User: The target is ApaG, a Co2+/Mg2+ efflux protein from Thermaceae, possibly just one domain of it, and the binder is a nanobody.

Target sequence: MPIRNDIHVKVEVVYAQAHSRPGQHVFVYFITLENQGHETVQLLRREWFIQDGWGGVVHVEGEGVVGEKPILEPGQLYRYNSFCPLAHPPGLMWGFYTFQNMLGALFRVEIPAFALRLPDAHRTLN

Starting nanobody: QVQLVESGGGLVQPGGSLRLSCAASGFFLDLYHMYWVRQAPGKGPEWLSHMTAIDGTTKYTDSVKGRFTISRDNAKNTLYLQMNSLKPDDTAVYYCVADGDLSNGNKYWGQGTQVTVSS

Co-folded model of the target and the binder:
């Protein structure tokens, strides 16, 4: 299955303080998909790899994203969000989406790795 | 761990109203994408409404749009379905469903609550 890079994947992550406690940290991630190609495509599957601060890697996969299989016309955006619970930050998430074009051909799109870090009030230097 | 319990079903006359509740335990409700689904005897499941995780944006299927309203109360960890102008065709078992990206393809379903619309 070929990998394409004409479906742009943007990820934004926030720490969800109100949903977190010691030993169970919650990160909310926001995905924007943009079809920068010239053909209409449909997202069919997602695949995630999650690594915690102790080095363990969890793999999950499934159909669609959050109950949907969005169709993206050229130039179209699709946005969704979900969350990742993590016992031992900092962590890392990465993965793939599987898409299909109008002719039934399958391809994958990489989800760029992003960090799951606890907030650090001292990271902002004067 | 994730548990969903529906309530508030019953017998109601046509044109009447009913509010279903879905109490969640073992997780924060607003982290999940939430759905109401109904299944009438001899029919497949019908996905009625969707509330997105976090920001709570709502969508409805055409058969219930304008009559049903999905809402949630995060303090009570409870999802609701307000059903107005009920019709006999609304008779079904109603389920709440939770889904997230890391659910590994499995959705969480409640046990269902029966709604019967009849004279």
């Amino acid at each position: 299955m070929p990998i394409r890079n004409d479906i742009h994947v943007k990820v934004e992550v926030v720490y969800a303080q109100a949903h977190s406690r010691p030993g169970q940290h919650v990160f909310v991630y926001f995905i924007t998909l943009e079809n920068q190609g010239h053909e209409t495509v449909q997202l069919l599957r997602r695949e995630w790899f999650i690594q915690d601060g102790w080095g363990g890697v969890v793999h999950v996969e499934g159909e669609g994203v959050v109950g949907e299989k969005p169709i993206l016309e050229p130039g179209q955006l699709y946005r969704y969000n979900s969350f990742c619970p993590l016992a031992h930050p900092p962590g890392l998430m990465w993965g793939f989406y599987t898409f299909q074009n109008m002719l039934g051909a399958l391809f994958r799109v990489e989800i760029p790795a992003f960090a799951l870090r606890l907030p650090d009030a001292h990271r902002t230097l004067n | 761990q994730v548990q969903l319990v529906e309530s508030g079903g019953g017998l109601v006359q046509p044109g009447g109203s009913l509010r279903l509740s879905c109490a969640a335990s073992g997780f924060f409700l607003d982290l999940y994408h939430m759905y109401w689904v109904r299944q009438a005897p001899g029919k497949g499941p019908e996905w009625l409404s969707h509330m997105t995780a976090i920001d709570g944006t709502t969508k409805y299927t055409d058969s219930v749009k304008g009559r049903f309203t999905i809402s949630r109360d995060n303090a009570k960890n409870t999802l609701y379905l307000q059903m107005n102008s009920l019709k006999p065709d609304d008779t079904a078992v109603y389920y709440c469903v939770a889904d997230g990206d890391l659910s590994n393809g499995n959705k969480y379903w409640g046990q269902g609550t029966q709604v019967t619309v009849s004279s």

Where does the nanobody sit?

Advisor: The site consists mostly of target strands, including Y29, R46, W48 and the stretch from Y80 to P85. It also takes in H19 on a helix and the loop from V65 to E68. All of the nanobody's CDR loops reach it. Residues are numbered sequentially along each chain, without an antibody numbering scheme. Every structure and outcome here is a computational prediction, not a measurement.

User: What does N104P do in the binder's CDR3?

Advisor: It is predicted to be neutral. N104 rests against target V60 and hydrogen-bonds to the backbone of E61. Proline keeps no stable contact, but binder S103 gains a backbone hydrogen bond to target R46, which may compensate. The starting nanobody remains the best design so far.

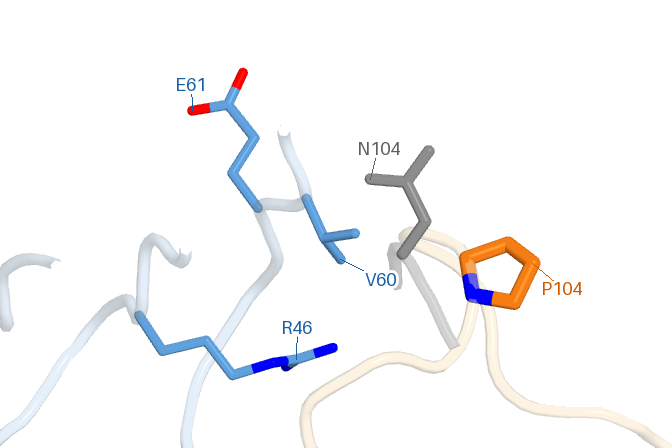
N104P beside target R46, V60 and E61, with the old side chain in gray, the new one in orange and target residues in blue. In every panel, a dashed line is a polar contact in that particular model; some don't hold up in repeat predictions, and the text doesn't count them.

User: And H33N, in CDR1?

Advisor: Computed binding goes down sharply. H33 lies against target V66 and hydrogen-bonds to the backbone of N81. The mutant yields no reliable pose, so its contacts are unknown. Asparagine can also form hydrogen bonds, but probably lacks the reach and ring surface to do both jobs.

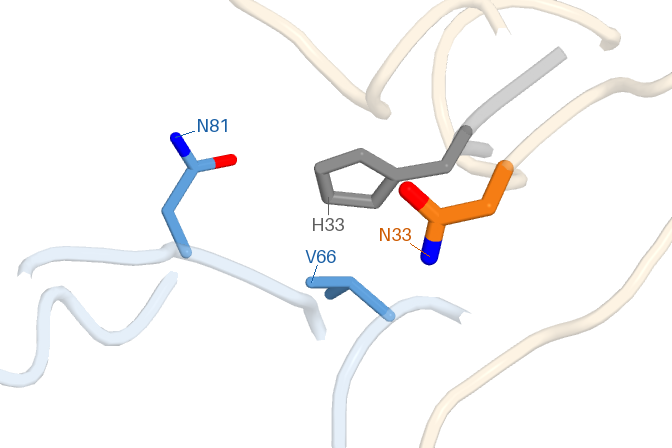
H33N with target V66 and N81.

User: How does I54L in CDR2 fare?

Advisor: This substitution is predicted to be harmless, though no improvement. Isoleucine and leucine both lean on target V28, suggesting that this hydrophobic contact tolerates a shift in where the side chain branches. I54 stays.

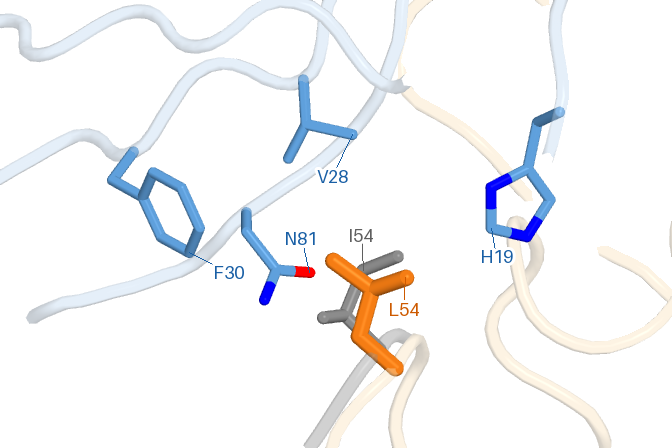
I54L with target H19, V28, F30 and N81.

User: What about G105D in CDR3?

Advisor: The mutant scores level with the best design so far. G105 only grazes target R46, E61 and G62. Aspartate settles against G62 and hydrogen-bonds to the backbone of E63, while binder N104 gains a backbone hydrogen bond to R46. The cost of placing an acid near target glutamates may cancel these gains, and the substitution is not kept.

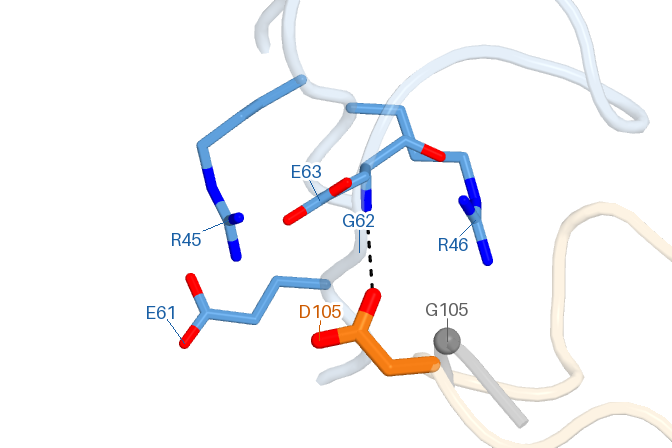
G105D with target R45, R46, E61, G62 and E63.

User: What happens with G100R, also in CDR3?

Advisor: Computed binding goes up. G100 has little contact beyond brushing target R46 and S82, whereas arginine lies against target F83. Its long chain and flat, charged tip are well suited to an aromatic ring. Binder S103 also gains hydrogen bonds to R46 through its backbone and side chain, so the benefit may come from both covering F83 and settling the loop. This mutant becomes the best design so far, and R100 is carried forward.

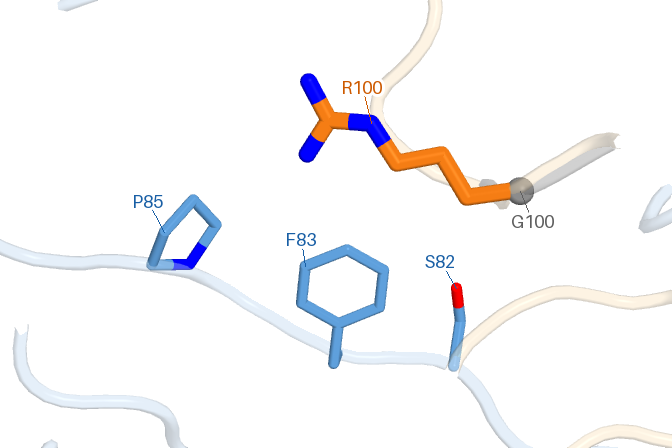
G100R with target S82, F83 and P85.

User: What does D101Y do next door?

Advisor: It is predicted to be strongly deleterious. D101 nestles among target Y29, W48 and Y80, hydrogen-bonding to each, and forms a salt bridge with R46. Its backbone also hydrogen-bonds to R46 and S82. With tyrosine, the complex cannot be modelled with confidence. A large, uncharged ring presumably cannot replace a compact carboxylate surrounded by hydrogen-bond donors.

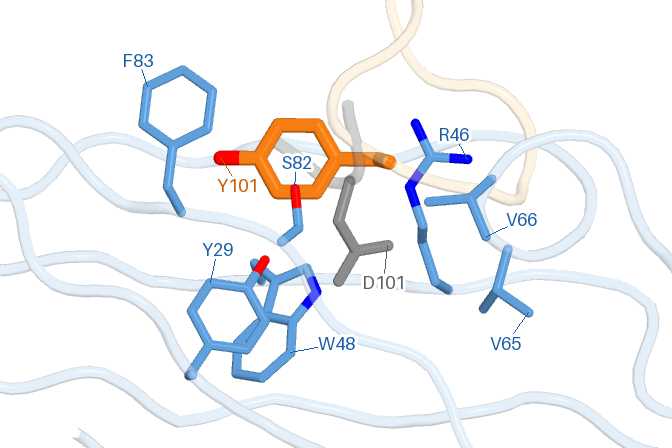
D101Y, laid onto the earlier design's pose, with target Y29, R46, W48, V65, V66, S82 and F83.

User: And G105P?

Advisor: This mutant scores below the best design so far. Glycine only skims target R46 and E61, and proline makes no lasting contact. Elsewhere, binder D99 gains contact with V66, but S103 loses its side-chain hydrogen bond to R46 and N104 comes away from V60. Since aspartate is tolerated at 105, the likely trouble is proline's constrained backbone reshaping the loop.

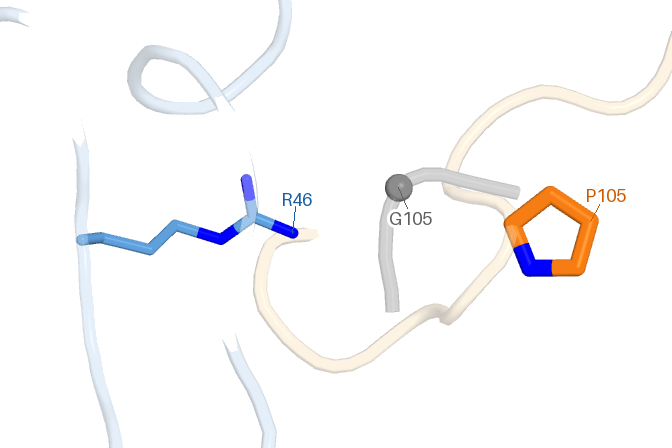
G105P with target R46.

User: How about Y35K, at the end of CDR1?

Advisor: Computed binding is essentially unchanged. Y35 hydrogen-bonds to the backbone of target V66, while lysine only brushes V66 and G67. That hydrogen bond appears dispensable, but lysine offers no advantage, so Y35 stays.

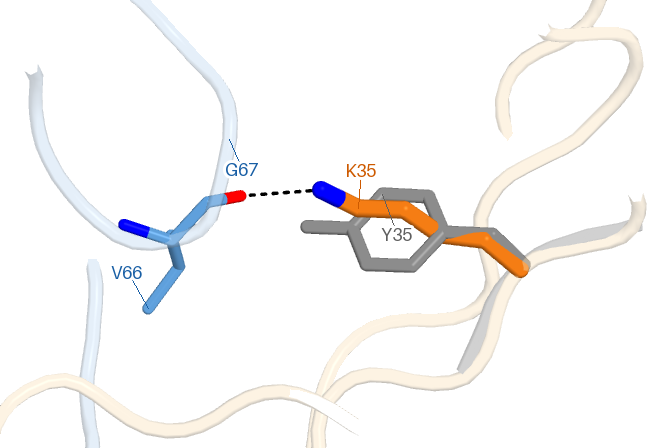
Y35K with target V66 and G67.

User: What does Y32Q do in the same loop?

Advisor: It is predicted to be very harmful. Y32 packs against target F83, and glutamine hardly reaches it. A flexible, polar side chain is probably a poor replacement for ring-against-ring contact. Position 32 thus looks much more dependent on its tyrosine than position 35.

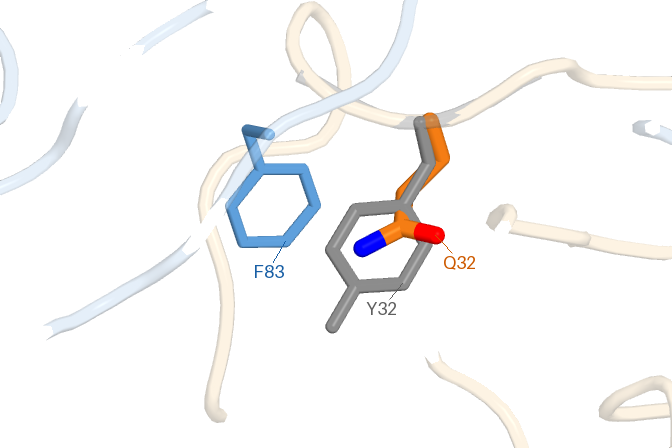
Y32Q with target F83.

User: Back in CDR3, what about L102M?

Advisor: The mutant scores far below the best design so far. L102 fits into a hydrophobic patch formed by target W48, I50, C84 and M93. Methionine keeps I50 and M93 but loses W48 and C84. Both side chains are nonpolar and similar in size, so the patch seems to need leucine's branched shape.

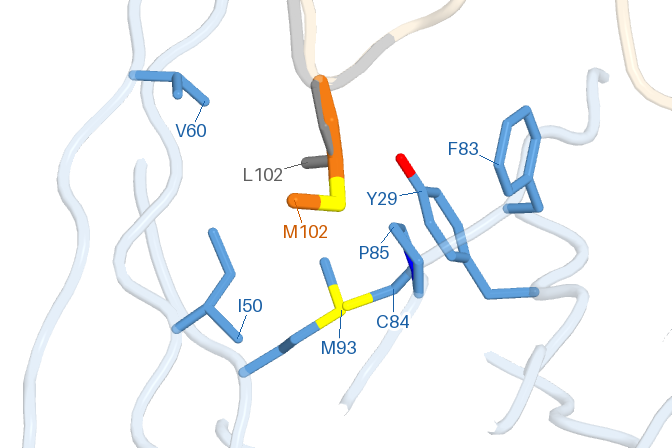
L102M with target Y29, I50, V60, F83, C84, P85 and M93.

User: What is the outcome of D99Y?

Advisor: Computed binding goes down steeply. In the best design so far, D99 makes only glancing contact with target V66 and G67. Tyrosine packs against V66 and hydrogen-bonds to R46, but binder S103 loses its backbone and side-chain hydrogen bonds to R46, and D101 no longer packs against W48. The long ring may gain its own contacts by disturbing the network around R46.

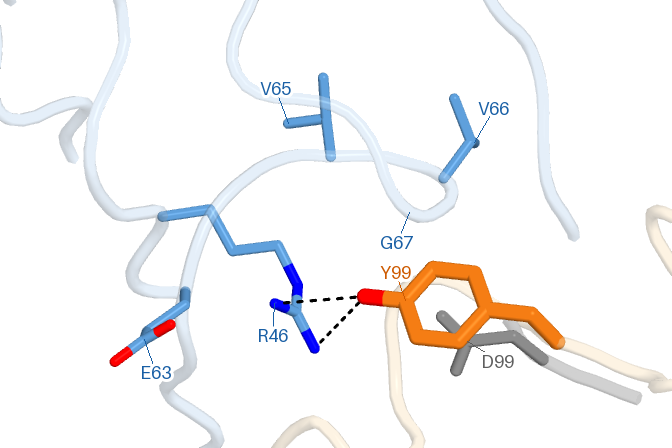
D99Y with target R46, E63, V65, V66 and G67.

User: And N104D?

Advisor: It is predicted to be neutral and is not carried forward. Aspartate gives up asparagine's contact with target V60 and its hydrogen bond to the E61 backbone, remaining only loosely near E61. Together with the proline mutant, this suggests that the side chain at 104 contributes little.

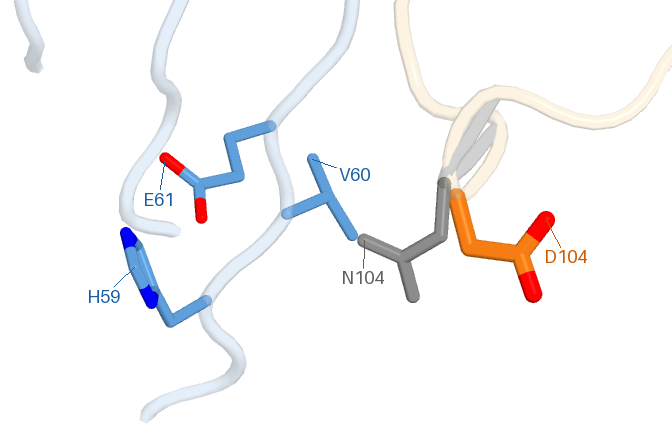
N104D with target H59, V60 and E61.

User: How does D101A fare?

Advisor: It scores far below the best design so far. Alanine has no carboxylate to pair with target R46 or accept hydrogen bonds from Y29, W48 and Y80, and no trustworthy pose emerges. Because alanine is small, excess bulk cannot be the only way to upset this position.

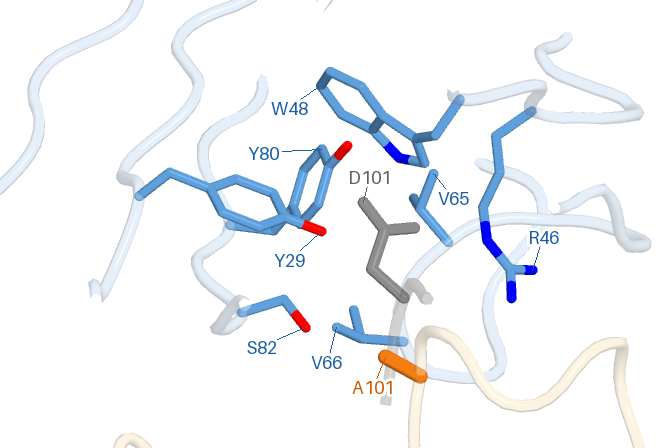
D101A with target Y29, R46, W48, V65, V66, Y80 and S82.

User: And D101S?

Advisor: This too is predicted to be severely deleterious, and the binder's placement is again uncertain. Serine has a hydroxyl, but it is shorter than aspartate and cannot form the salt bridge with target R46. The tyrosine, alanine and serine mutants together suggest that the pocket needs the carboxylate's charge and hydrogen-bonding geometry.

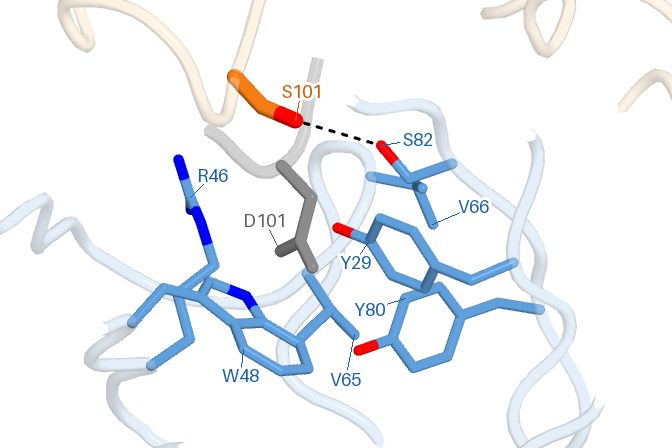
D101S with target Y29, R46, W48, V65, V66, Y80 and S82.

User: What does D99I do?

Advisor: It is predicted to be beneficial. Where aspartate only grazes target V66 and G67, isoleucine packs against both. A compact hydrophobic side chain plausibly suits this nonpolar stretch of loop. As with tyrosine, binder D101 loses its packing against W48 and S103 its side-chain hydrogen bond to R46, so those losses alone cannot explain the tyrosine result. Isoleucine, however, makes no bond of its own to R46 and spares the backbone hydrogen bond from S103, which may account for the difference. The substitution is kept.

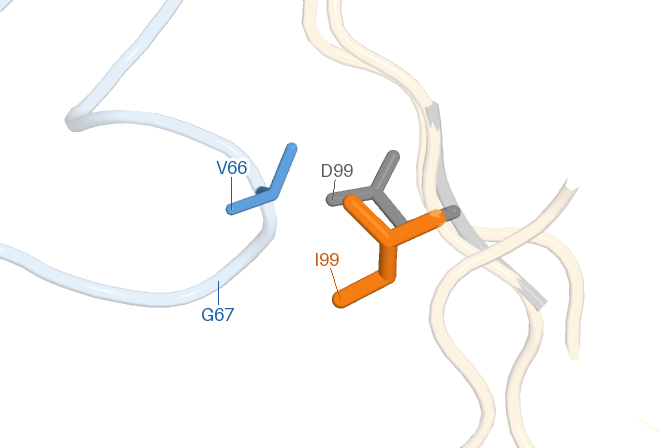
D99I with target V66 and G67.

User: Which design comes out best overall?

Advisor: The nanobody carrying G100R and D99I. It scores far above the starting design, and its interface is predicted with confidence.

Final nanobody: QVQLVESGGGLVQPGGSLRLSCAASGFFLDLYHMYWVRQAPGKGPEWLSHMTAIDGTTKYTDSVKGRFTISRDNAKNTLYLQMNSLKPDDTAVYYCVAIRDLSNGNKYWGQGTQVTVSS

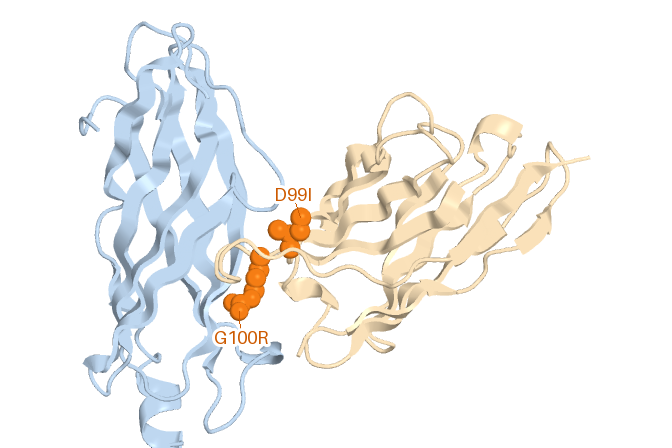
The whole final complex, with the target in pale blue, the binder in pale orange and the side chains that differ from the start as orange spheres.

User: So what does this target want from a binder?

Advisor: The predictions favor a CDR3 that places an aspartate at 101, pairing with target R46 and accepting hydrogen bonds from Y29, W48 and Y80. Beside it, they favor a branched leucine at 102 for the patch of W48, I50, C84 and M93. Target F83 is best covered by the binder's aromatic Y32 and long R100. The target loop at V66 and G67 suits a compact hydrophobic residue such as I99, with binder H33 spanning V66 and the N81 backbone.

Binder positions 35, 54 and 104 tolerate the substitutions tried, as does 105 with aspartate, but none improves computed binding. The binder's contacts with target H19 and the salt bridge from K59 to target E68 persist in the final model, though their importance is untested.

The predictions argue against removing the carboxylate at 101, replacing the rings at 32 and 33 with amides, or putting methionine at 102, tyrosine at 99 or proline at 105. They favor added contacts that leave the network around target R46 largely intact.